# Shaping a minibinder against a CpXC domain protein

The binder covers a surface of helices, strands and loops where aromatic and aliphatic side chains mix with charged ones. The target is a CpXC domain-containing protein from the Bacteroidota/Chlorobiota group, and the binder has 73 residues and three helices.

Target sequence: MMLGPNMIIACPHCGFPAKIRTYFSWNTLGAVFWSDGKQVAPMKPEIPAFVFCRKCNNLYWIKDAKEICEEKNFKSFYSHLEEPRYIEFPSFMQFPMALEIIENKKYVRIEMLYCFNNLIRKKKESEITPDMQKIHEANLYALIDLFDENNENELIMKAEVYRNLGLFEKSITLLEKLNNPKLSLIKEKFLTEIKRNNKKLFKLFGPVYGYR

Starting binder: SEFDFLSDEEKEELNRLPNAFIQEFDREQFEKARKEGKSPLKAQYESDRNFFRLIADLLELQKKFVEEIKKRR

All structures and binding effects described here are computed, and none has been measured. Each round edits the best design so far and is compared with it.

## Round 1

The binder's Phe51 grazes target Asn153, while its Leu58 rests on target Phe33 and Phe205. How would Phe51 to Gln and Leu58 to Tyr change the interaction?

They are predicted to weaken it greatly. Gln51 finds no stable partner, and both Tyr58 and binder Leu54 lose target Phe33. Poorer packing there may be responsible, though the edits cannot be separated.

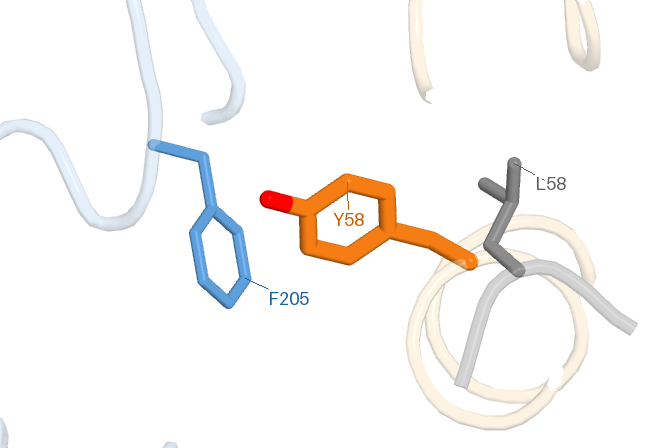
Leu58 to Tyr beside target Phe205, with the old side chain gray, the new one orange and target residues blue. The close-ups each come from a single predicted structure, whose polar contacts are dashed; the discussion ignores those that don't recur across predictions.

## Round 2

Does Leu58 to Phe alone, replacing the side chain against target Phe33 and Phe205, make a better or worse binder?

A much worse one, by prediction. Phe58 holds no lasting contact. It is still hydrophobic, so the site probably needs leucine's branched shape rather than a flat ring.

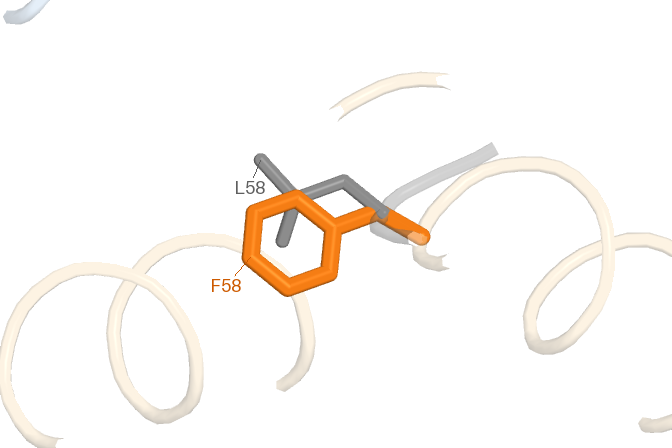
Leu58 to Phe, with no target residue near enough to draw.

## Round 3

The binder's Asn15 touches target Pro207 and hydrogen-bonds to the Val208 backbone, and its Pro40 meets target Pro5 and Met7. What is expected of Asn15 to Tyr with Pro40 to Tyr?

Probably greatly diminished binding. The binder can no longer be placed reliably. Either large ring might crowd its site, but no trustworthy contacts remain to check.

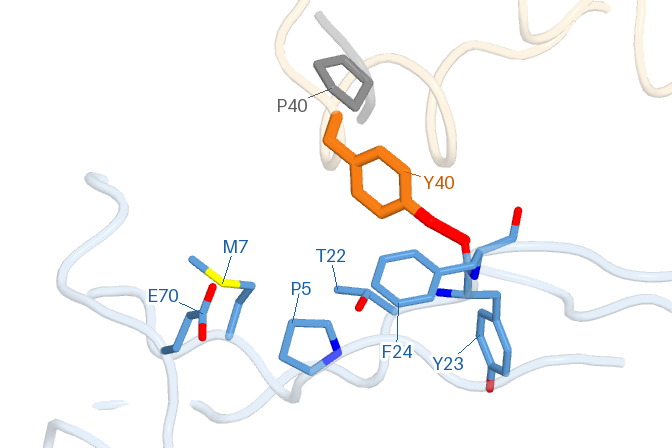
Pro40 to Tyr near target Pro5, Met7 and Phe24.

## Round 4

The binder's Lys11 lies against target Val208 and Gly210, and its Leu41 against target Ile20, Thr22, Ile62 and Glu67. Where should Lys11 to Arg with Leu41 to Gln rank?

Below the best design so far in predicted binding. Arg11 moves to target Arg212, Gln41 only brushes its patch, and binder Lys42 loses its salt bridge to target Glu67. A polar amide on a largely greasy patch is one plausible cause.

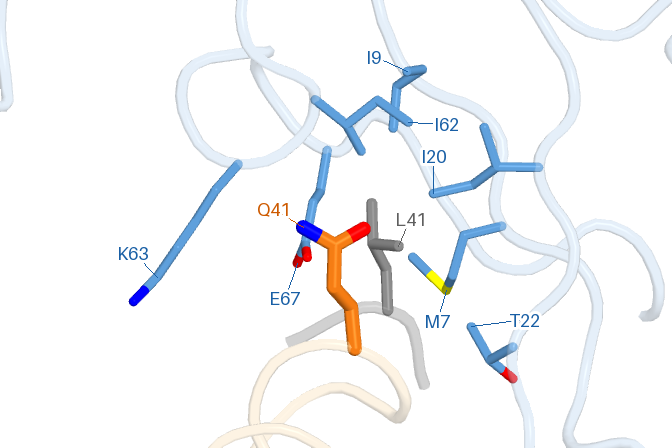
Leu41 to Gln among target Ile20, Thr22, Ile62 and Glu67.

## Round 5

The binder's Leu14, in the first helix, touches target Val208. How does Leu14 to Val look for binding?

Unremarkable, with predicted binding about unchanged. Val14 still reaches target Val208, so a shorter hydrophobic group seems sufficient. The edit is not kept.

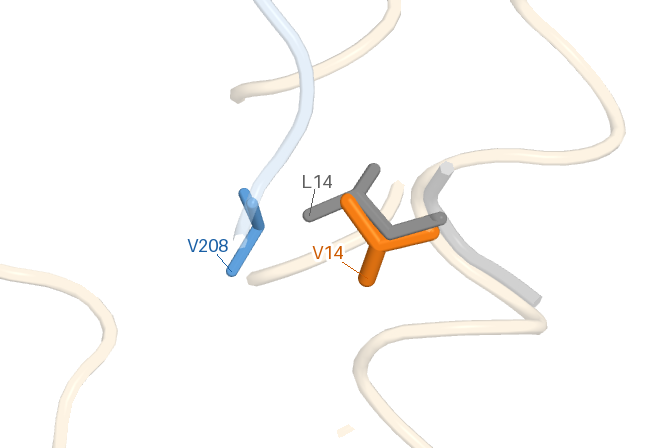
Leu14 to Val beside target Val208.

## Round 6

The binder's Ser39 hydrogen-bonds to target Glu67, and its Lys42 forms a salt bridge with that glutamate and touches target Lys63. What would Ser39 to Arg and Lys42 to Arg do to the interaction?

They would weaken it sharply in the model. The binder shifts, Arg39 has no steady partner, and Arg42 lands on target Glu46, near the like-charged Lys38. Both links to target Glu67 vanish, suggesting that geometry matters as well as charge.

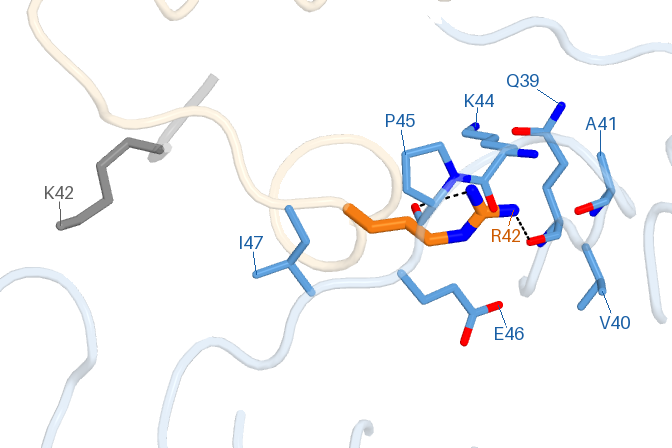
Lys42 to Arg near target Lys44, Glu46 and Ile47.

## Round 7

The binder's Phe3 leans on target Val208 and its Phe30 on target Phe24. Is it a stronger or weaker binder after Phe3 to Tyr and Phe30 to Trp?

It is predicted to be weaker. Trp30 keeps its partner, but Tyr3 loses target Val208, as do binder Lys11 and Leu14. A looser hold on that loop may explain the decline, whichever edit causes it.

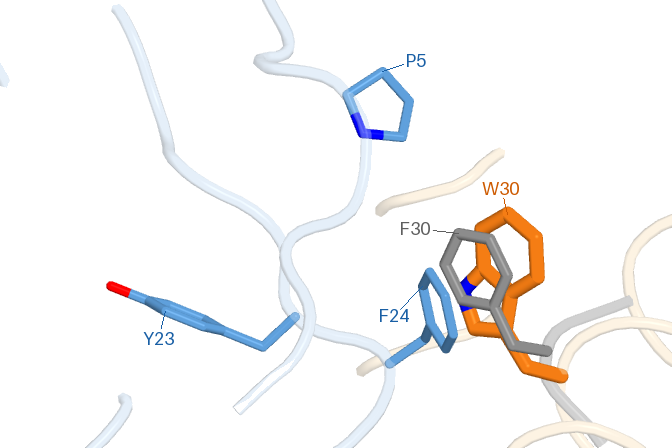
Phe30 to Trp near target Pro5, Tyr23 and Phe24.

## Round 8

The binder's Asn50 sits against target Gly37, and its Leu58 against target Phe33 and Phe205. What outcome is expected from Asn50 to Asp with Leu58 to Gln?

Probably far poorer binding, and no dependable bound arrangement emerges. Asp50 might repel target Asp36, or polar Gln58 might suit the aromatic rings badly.

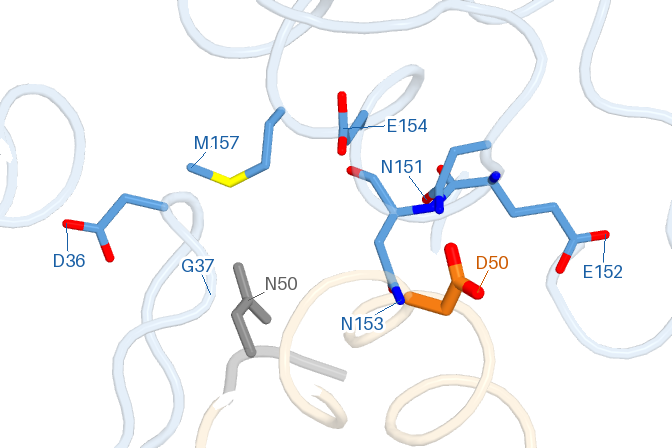
Asn50 to Asp, laid onto the earlier pose, near target Asp36, Gly37 and Asn153.

## Round 9

The binder's Pro40 begins the second helix, against target Pro5 and Met7. How should the Pro40 to Val variant rank?

Above the starting design in predicted binding, so the edit is carried forward. Val40 contacts target Thr22 and Phe24, and binder Tyr45 gains a hydrogen bond to the target's Pro48 backbone. A compact, branched side chain apparently fits this spot well.

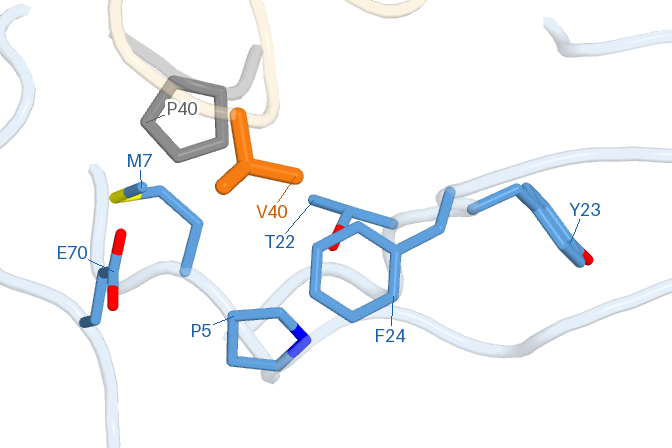
Pro40 to Val near target Pro5, Thr22 and Phe24.

## Round 10

The binder's Ile22 nestles against target Thr28 and Phe33. What are the prospects for Ile22 to Arg?

Poor, as predicted binding deteriorates. Arg22 keeps both partners and adds a hydrogen bond to target Gln39, while binder Leu41 loses target Glu67. The new bond may not repay the cost of partly burying a charge.

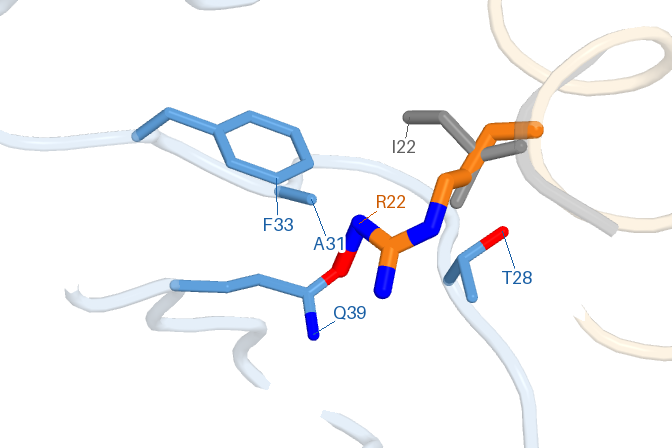
Ile22 to Arg near target Thr28, Phe33 and Gln39.

## Round 11

The binder's Phe51 skims target Asn153, and its Ala56 touches target Leu183. How would Phe51 to His and Ala56 to Gly affect the interaction?

They are predicted to strengthen it, and both are kept. The new residues make only faint contacts, but binder Phe52 gains target Ile186 and binder Asp48 gains target Ile47. The third helix may settle closer, though neither edit can be credited alone.

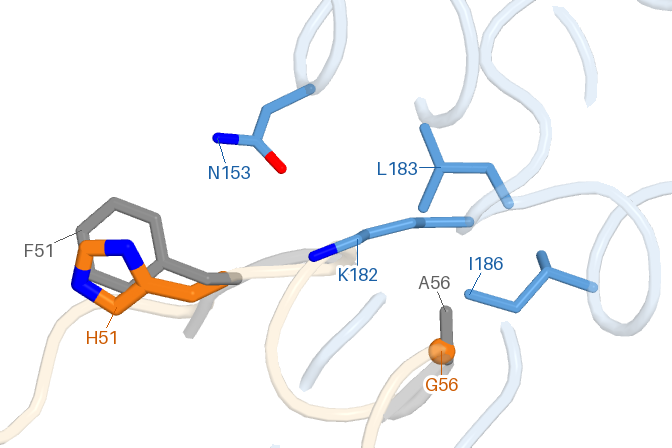
Ala56 to Gly and Phe51 to His near target Asn153, Lys182, Leu183 and Ile186.

## Round 12

The binder's Asn19 hydrogen-bonds to target Thr28 and the Leu29 backbone, and its Arg53 lies against the like-charged target Lys182. Does it bind better or worse after Asn19 to Ala and Arg53 to Asn?

Far worse, according to the prediction. Ala19 still touches target Leu29 but hydrogen-bonds only through its backbone, to Thr28, and Asn53 hardly reaches the target. The lost bonds and packing may outweigh any relief from repulsion.

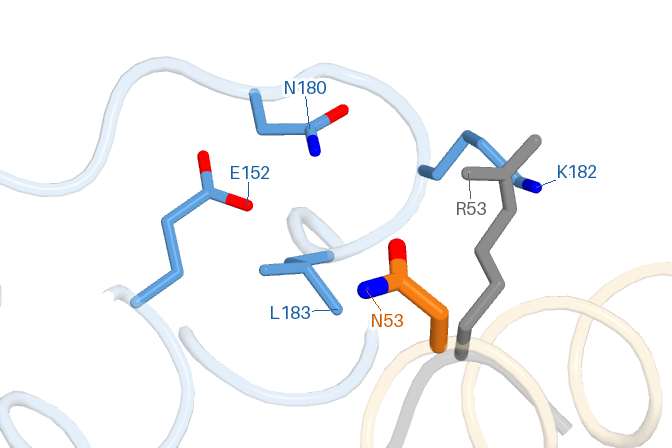
Arg53 to Asn near target Glu152, Asn180, Lys182 and Leu183.

## Round 13

The binder's Pro18 touches target Phe205, and its Phe52 sits among target Gly37, Asn153, Ile156, Met157, Ile186 and Leu204. What should be expected from Pro18 to Asp with Phe52 to Trp?

Probably improved binding, and both edits carry forward. Asp18 stays on target Phe205. Trp52 loses a backbone hydrogen bond to target Asn153 but also reaches Asp36 and Phe190, and binder Gln62 now bonds to the target's Gly206 backbone. A fuller pocket is a plausible reason, although Asp18 may contribute.

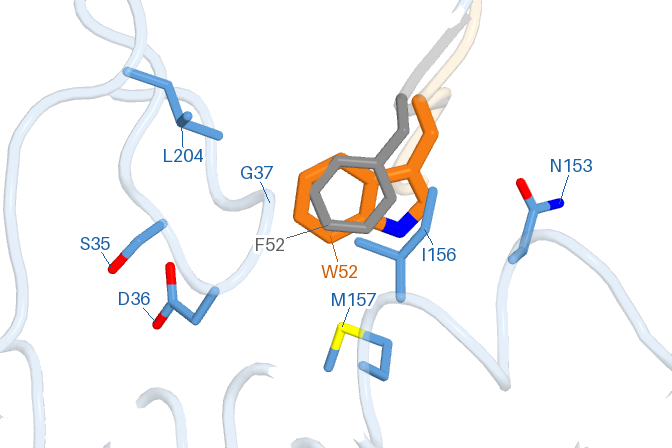
Phe52 to Trp among target Asp36, Gly37, Ile156, Met157 and Leu204.

## Round 14

The binder's Leu59 lies against target Leu185, Ile186, Lys189 and Phe205. Where would Leu59 to Arg rank?

Far below the best design so far in predicted binding. Arg59 retains only target Leu185, and binder Gln62 loses its bond to target Gly206. A positive charge probably suits neither the hydrophobic patch nor the target lysine beside it.

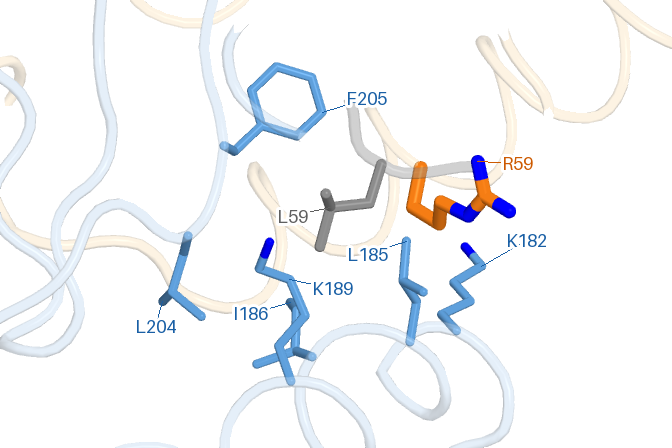
Leu59 to Arg near target Leu185, Ile186, Lys189 and Phe205.

## Round 15

The binder's Asn50 touches target Gly37 and now hydrogen-bonds to the Asp36 backbone, while its Leu54 meets target Phe33. How do Asn50 to Ser and Leu54 to Tyr look?

Unfavorable, with weaker binding predicted. Both keep their packing partners, but Ser50 lacks the hydrogen bond and binder Ile55 loses target Leu204. Serine may be too short, or tyrosine too bulky.

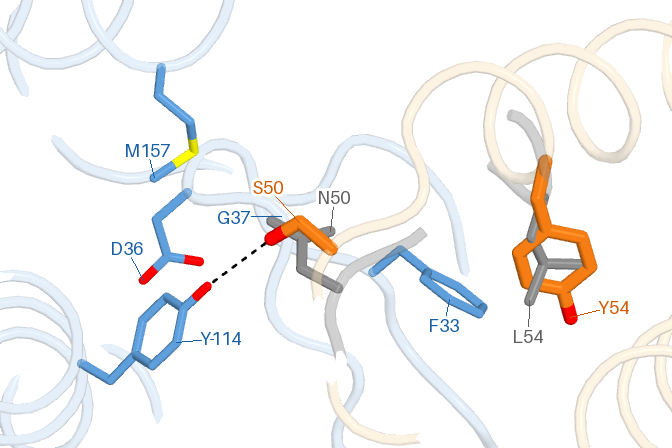
Asn50 to Ser and Leu54 to Tyr near target Phe33, Asp36 and Gly37.

## Round 16

The binder's Glu60, in the third helix, rests on target Leu185. How would Glu60 to Ile change the interaction?

It likely wouldn't, as predicted binding is about the same. Ile60 touches target Lys182 instead, apparently an even trade, and the edit is not kept.

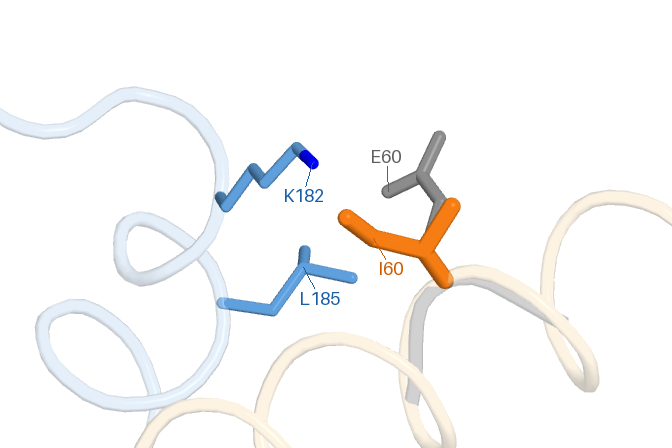
Glu60 to Ile near target Lys182 and Leu185.

## What this target wants

The best design comes from round 13 and is predicted to bind far better than the start. It carries Pro18 to Asp, Pro40 to Val, Phe51 to His, Phe52 to Trp and Ala56 to Gly.

Final binder: SEFDFLSDEEKEELNRLDNAFIQEFDREQFEKARKEGKSVLKAQYESDRNHWRLIGDLLELQKKFVEEIKKRR

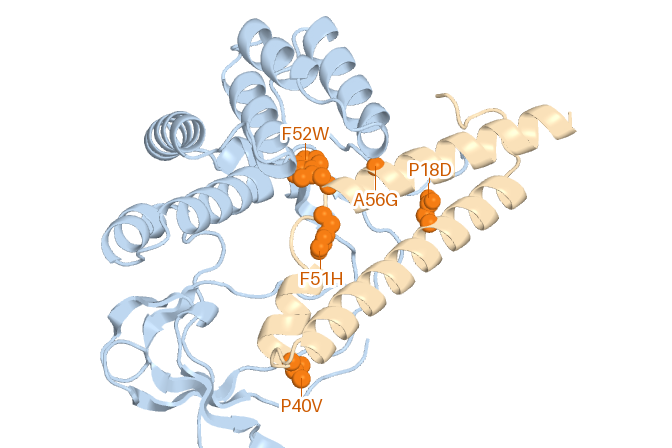
The final complex, with the target pale blue, the binder pale orange and the changed side chains as orange spheres.

The predictions favor hydrophobic side chains matched in shape to their sites. Binder Trp52 fills the pocket around target Ile156, Met157 and Phe190. Binder Ile22, Leu54, Ile55, Leu58 and Leu59 cover target Phe33, Ile186 and Phe205, while binder Val40 and Leu41 hold the patch around target Thr22.

They also favor keeping the polar anchors, though these were only edited in pairs: binder Asn15, Asn19 and Asn50 bonding to the target's backbone, and binder Ser39 and Lys42 meeting target Glu67. Binder positions 14 and 60 seem more tolerant.

The modelled results argue against an aromatic ring at binder position 58, arginine at 22 or 59 and, less certainly, glutamine in place of an interface leucine.